The surface this binder covers is a mostly helical patch of a Helicase/UvrB N-terminal domain-containing protein, where leucines, phenylalanines and prolines lie among charged side chains. The binder is an 84-residue minibinder that lays two helices across it.

Target sequence: MKSIFGRTGSGKTLVMLQLVKEAQDKGNRVIVLTDTIIRETDRRLKALGGNIDDTKLQYIPTMLDFPALFKLLLELPEYPNVKTSVFIDHPLDSKFQKVVDDLVIPLEKHLNMEFCFTKQLADTNSASVVVTETDGVGTSVAKTLIYDKDAIKELVSLIY

Starting binder: SMSKKEIKKKIKETREVLREIKRQIAEAADENHDMIRKYFREGKVSEEEYDKFIDEKFEQVKQLVLLFLEYLDLLRELKKALKQ

Co-folded model of the target and the binder:
């Protein structure tokens, strides 16, 4: 499981889209749950070098359609031969967080999935975006990658 | 120990259960979509009714997914046993 931490307006969604592009480069199936308009998401992904015509790329535009996500995920083969990267760019509420806490690790283990969430930092002096990856049991941070202000500025320049 | 014929029968039964779980998840997705339409588009459902429905639906789908994963593990073990 990966988490993308940043304050409001830090570029968390841009970092997420950079990770979407990287998942496409690996040949992964990609599912993106975002409240952002799909046309705008596609424009930004294409500007970052992503493939918006990829038949393995799917958008789910709202968290309110959560059963539809699981319907989609369970249509996969019983032995998935490609990783499915699931990106969730939506503020977690208590209902969603509870389902996530109970299902993410089992799904990653059994269906060859990787979940990635954007998360709002409550308080920080930094304009950086921090990407963490937890270990296979979800108890500790195994990897950290930092997008500092200059890295974010570069991503912004590509989409404008 | 189970014969290969008995293992094949169990595999078939397990796949039927997996298909039924998928069907129930698909039905839940349709019901959730209908409730979203009723609340946001038609305004025929109170916020309290909507919230209660969504909570119940999330819990139902969670339990179905967990059950699916249990039967998927069983299917994988049965297929392994069939191949030695």

All structures and effects on binding described here are computed, not measured. Each mutant is made from the reference, the best design so far, and compared with it. Residues belong to the binder unless marked as the target's.

What does Y50M/L75K do in the second helix?

Result: Predicted affinity is about the same, and the starting design remains the reference. Tyr50 only grazes target Leu64, while Leu75 rests against target Glu78. Neither replacement keeps a steady contact, despite the lysine's complementary charge, so both positions seem peripheral.

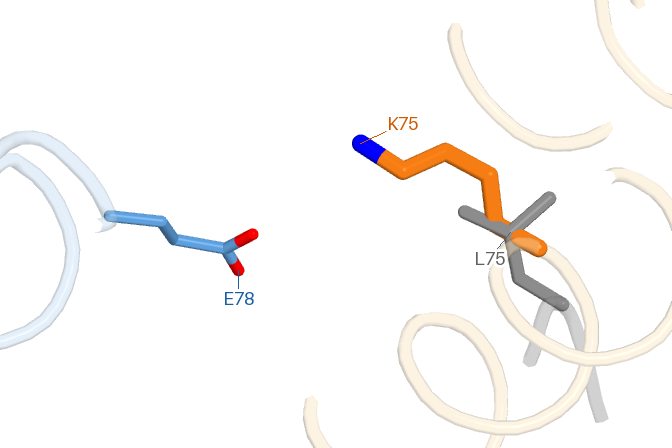
L75K beside target Glu78, with the old side chain gray, the new one orange and target residues blue. The close-ups each come from a single predicted structure, whose polar contacts are dashed; only those that persist from model to model count as bonds in the text.

How does I25W/L72D fare?

Result: It is strongly disfavored by the calculation. In the reference, Ile25 lies against target Lys71, and Leu72 against target Glu78 and Leu111. The mutant cannot be placed reliably, so its contacts are unknown. Tryptophan may be too bulky, or aspartate may be repelled by the target glutamate.

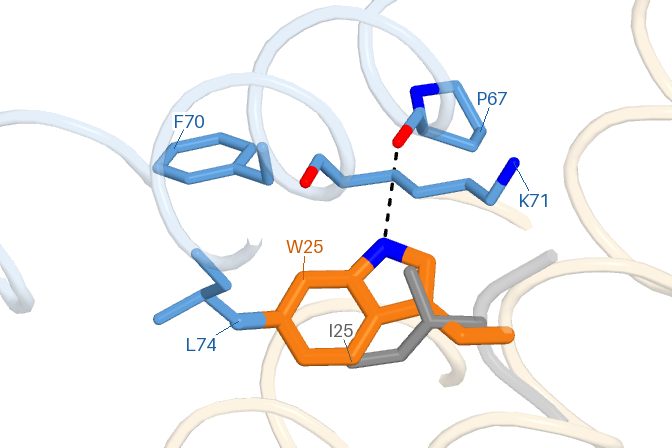
I25W with target Pro67, Phe70, Lys71 and Leu74.

What about I25Y/R76Y?

Result: The pair is expected to hurt. Tyr25 reaches beyond target Lys71 to Pro67, Phe70 and Leu74, hydrogen-bonding to the proline's backbone. Tyr76 still touches target Tyr79 but lacks the arginine's hydrogen bonds to the backbone of target Glu78 and His110. That loss may outweigh the added packing.

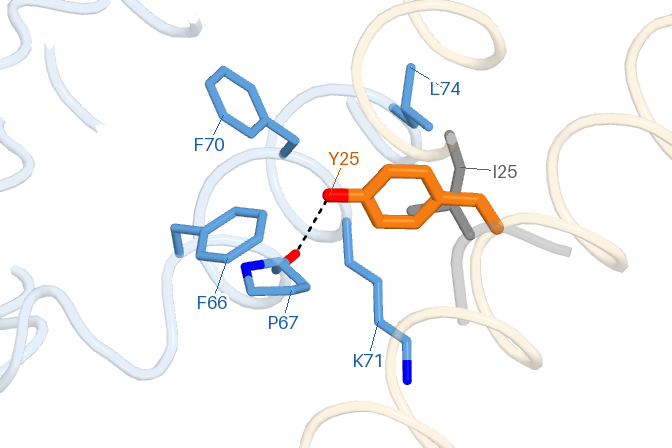
I25Y with target Pro67, Phe70, Lys71 and Leu74.

How does L69F/R76E compare?

Result: Predicted affinity decreases. Phe69 meets the same target residues as the leucine: Pro106, Leu107, His110 and Leu111. Glu76 has no steady contact, and Lys79 loses its salt bridge to target Glu78. Reversing the charge near that acidic residue is the likelier cause.

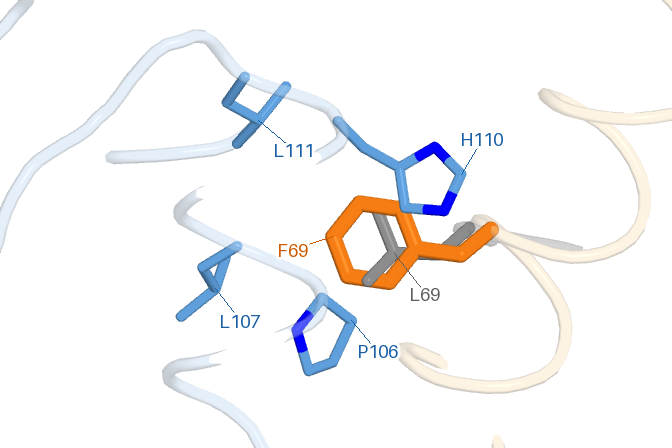
L69F with target Pro106, Leu107, His110 and Leu111.

What happens with A29S/L66I?

Result: The calculation finds little difference, and the reference stays. Ala29 touches target Pro67 and Ala68, whereas the more polar serine keeps only the proline. Ile66 sits on target Leu103 just as the leucine does.

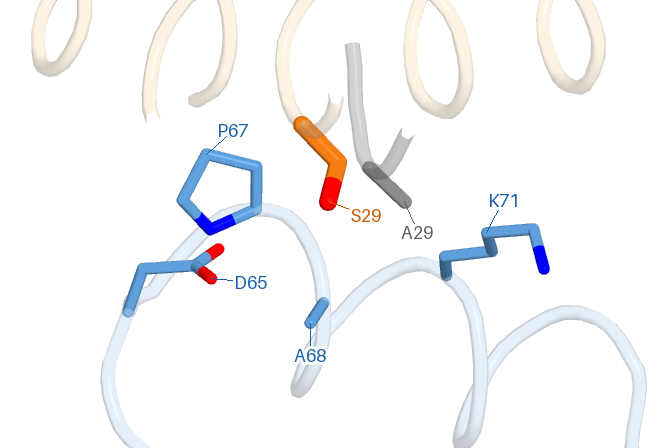
A29S with target Asp65, Pro67, Ala68 and Lys71.

And L66I/D73T?

Result: This mutant is inferior by the score. Ile66 again keeps target Leu103, but Thr73 only brushes target His110, with which Asp73 forms a hydrogen bond. Arg76 also loses its bond to the backbone of target Glu78. Since L66I appears harmless in the previous mutant, suspicion falls on D73T.

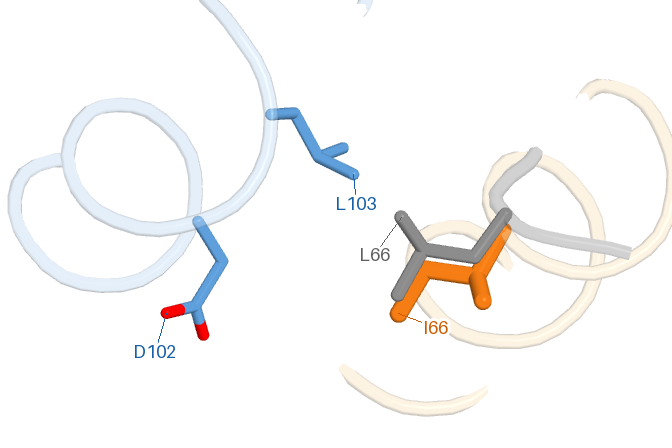
L66I with target Asp102 and Leu103.

What is the effect of V65F/D73N?

Result: Predicted affinity decreases sharply, and no dependable binding arrangement emerges. In the reference, Val65 fits against target Phe70 and Leu103. A ring may overfill that space, while asparagine removes the negative charge beside target His110. Either could be responsible.

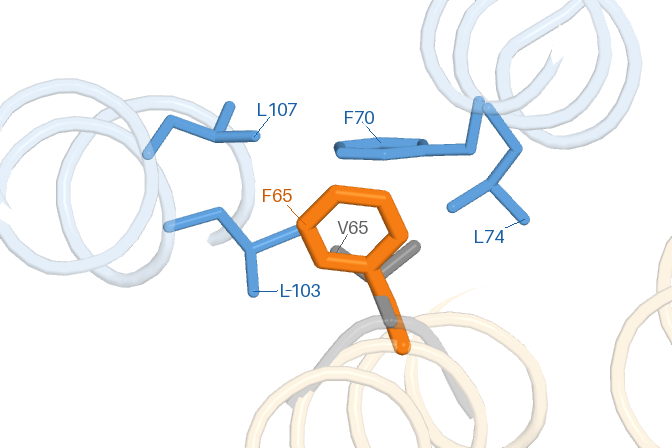
V65F with target Phe70, Leu74, Leu103 and Leu107.

Where does A29V/I36Q lead?

Result: It is favored by the calculation and becomes the reference. Val29 keeps the alanine's contacts with target Pro67 and Ala68 and also reaches target Lys71. Gln36 gives up the isoleucine's steady packing on target Leu64. Fuller nonpolar packing at position 29 is a plausible explanation, though the changes are not tested separately.

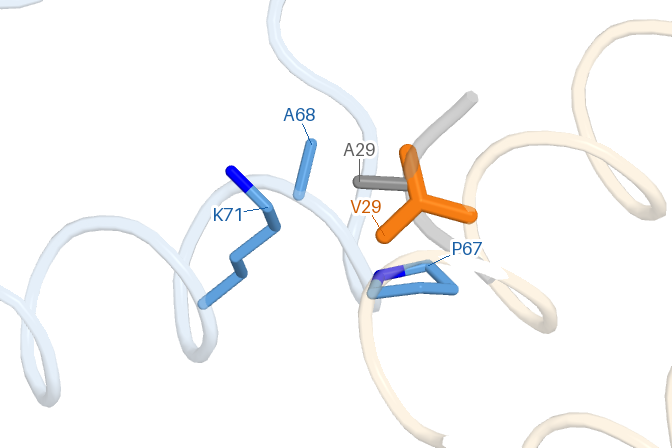
A29V with target Pro67, Ala68 and Lys71.

What comes of A26Q/L69Y?

Result: These changes are expected to hurt considerably. Gln26 adds a hydrogen bond to target Lys71, which the alanine merely touches. Tyr69 bonds to the backbone of target Leu103 but loses the leucine's contact with target Leu111. Elsewhere, the salt bridges from Asp51 to target Lys95 and from Lys62 to target Asp102 disappear. The larger side chains may unseat the second helix.

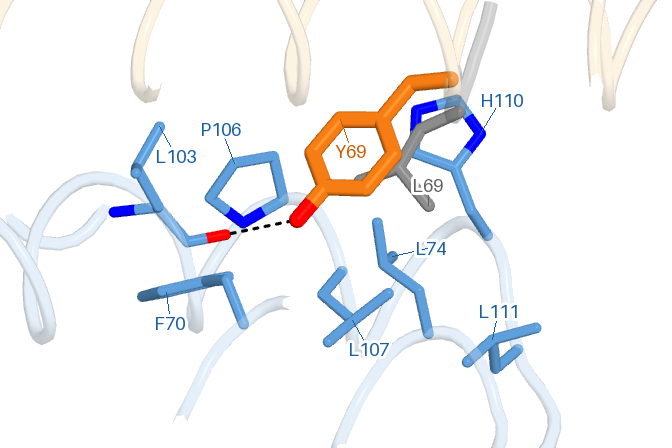
L69Y with target Leu103, Pro106, Leu107, His110 and Leu111.

How does the first helix respond to I25V/H33R?

Result: Predicted affinity increases, and this mutant is the new reference. The smaller Val25 retains the contact with target Lys71. Arg33 turns the histidine's hydrogen bond with target Asp65 into a salt bridge, and Asn32 regains a bond to the backbone of target Leu64. Charge pairing probably contributes, and valine may let the helix settle more easily.

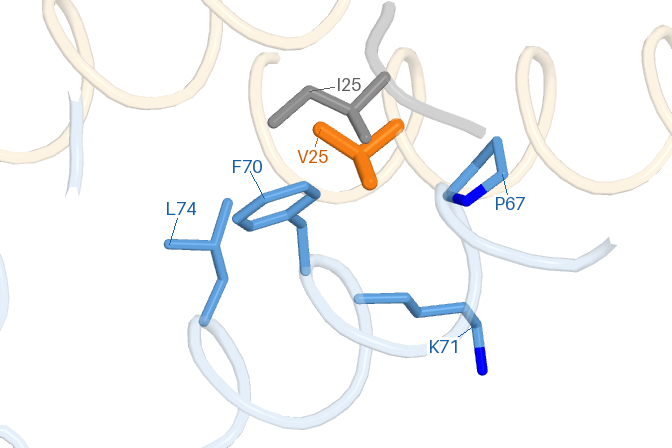
I25V with target Pro67, Phe70, Lys71 and Leu74.

What does V29A/R76K do?

Result: The calculation disfavors it heavily. Returning to alanine forfeits the contact with target Lys71. Lys76 keeps the bond to the backbone of target His110 but loses the arginine's hold on target Glu78 and Tyr79. The salt bridge from Arg33 to target Asp65 also goes, so both helices appear to lose grip.

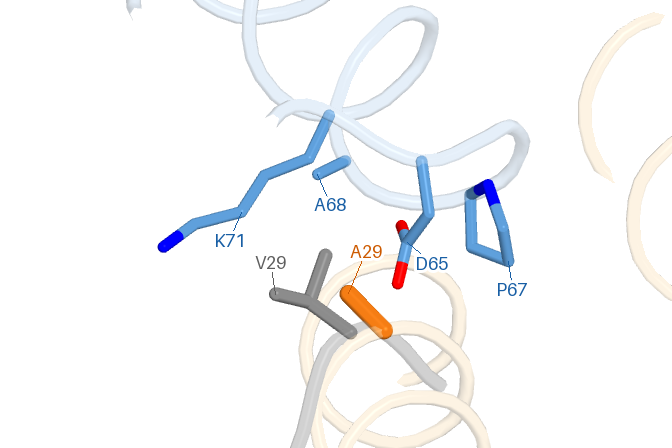
V29A with target Asp65, Pro67, Ala68 and Lys71.

What follows from A26L/L72Y?

Result: The mutant is far inferior by the score. Leu26 touches target Lys71 as the alanine does. Tyr72 keeps target Leu111 and trades target Glu78 for packing and a backbone hydrogen bond at target Pro77. Val29 loses target Ala68, and Val65 loses target Leu107, suggesting that the extra bulk disturbs the central fit.

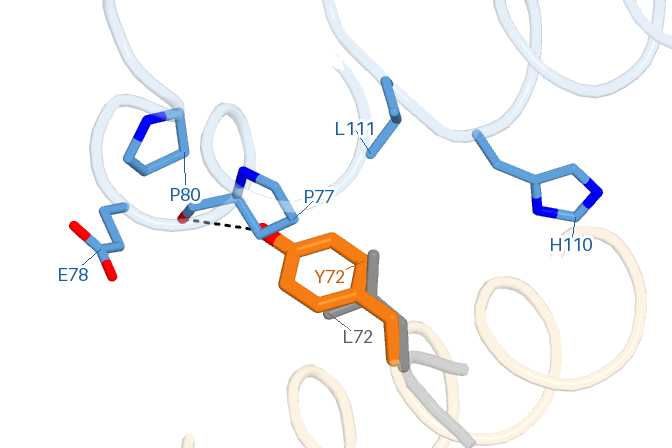
L72Y with target Pro77, Glu78, His110 and Leu111.

How about K57Y/V65I?

Result: A large decrease in affinity is predicted. Tyr57 lies on target Pro67, whereas the lysine lies on target Phe66. Ile65 keeps target Phe70 and Leu103 but, although larger than valine, loses target Leu107. Val29 also parts from target Ala68 and Lys71, as if the binder were being propped away.

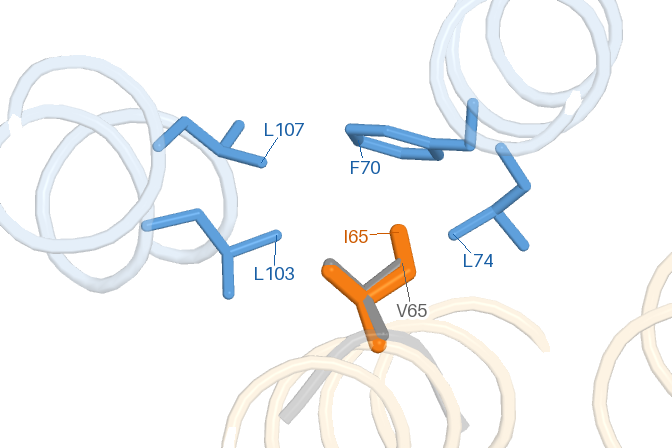
V65I with target Phe70, Leu74, Leu103 and Leu107.

What happens with L69Q/K79R?

Result: This pair is expected to hurt a great deal. Polar Gln69 leaves target Pro106 and Leu107 and only skims target His110 and Leu111. Arg79 preserves the lysine's salt bridge to target Glu78, but both it and Arg76 lose target Tyr79. The lost hydrophobic packing at position 69 is the probable main cost.

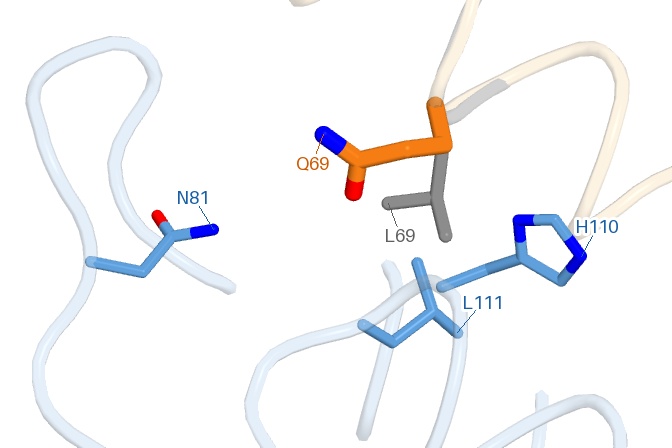
L69Q with target Asn81, His110 and Leu111, the old binder laid onto the new pose.

How does Q36N/K57L fare?

Result: It is superior by the score and becomes the reference. Gln36 has by now come to rest on target Leu64, and the shorter asparagine hydrogen-bonds to that residue's backbone. Leu57 gives up the lysine's contact with target Phe66 and only grazes target Pro67. The new bond may explain the gain, as the contacts show no clear benefit from the leucine.

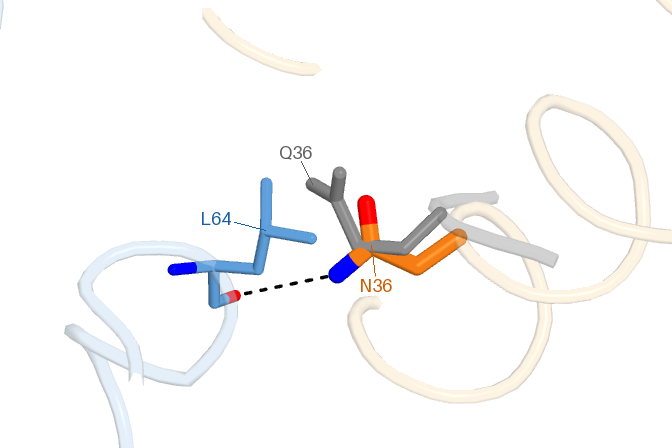
Q36N with target Leu64.

That last mutant is the best design overall. It differs from the start by I25V/A29V/H33R/I36N/K57L, has a confidently modelled interface, and is far superior in predicted affinity.

Final binder: SMSKKEIKKKIKETREVLREIKRQVAEAVDENRDMNRKYFREGKVSEEEYDKFIDELFEQVKQLVLLFLEYLDLLRELKKALKQ

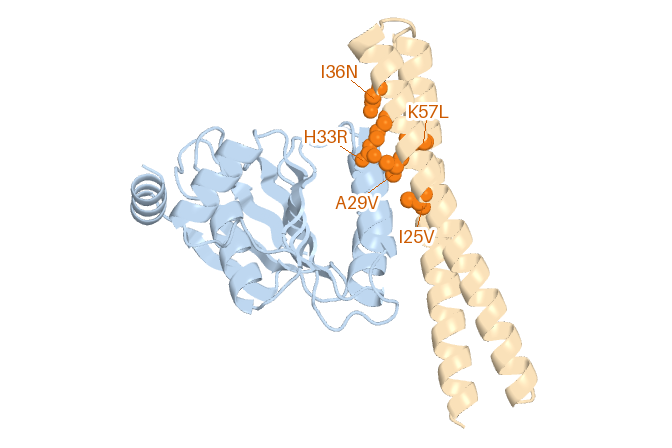
The final complex, with the target pale blue, the binder pale orange and side chains that differ from the start as orange spheres.

For this target, the predictions favor compact nonpolar side chains at the center of the interface. Val25 and Val29 cover the target stretch from Pro67 to Leu74, Val65 fits among target Phe70, Leu74, Leu103 and Leu107, and Leu69 spans target Pro106, Leu107, His110 and Leu111. Phe58, never varied, covers target Phe66 and Phe96.

Around that core they favor well-matched polar partners: Arg33 for target Asp65, Asn32 and Asn36 for the backbone of target Leu64, and Asp73 and Arg76 for target His110. Asp51 and Asp55 pair with target Lys95, and Lys62 with target Asp102, though these too are never varied.

The predictions argue against aromatic rings at position 25, anything larger than Ala26 or Val65, and replacing Leu69, Leu72, Asp73 or Arg76. Because changes always come in pairs, each warning is an inference. An added hydrogen bond seems to be worth little when the side chain making it disturbs the surrounding fit.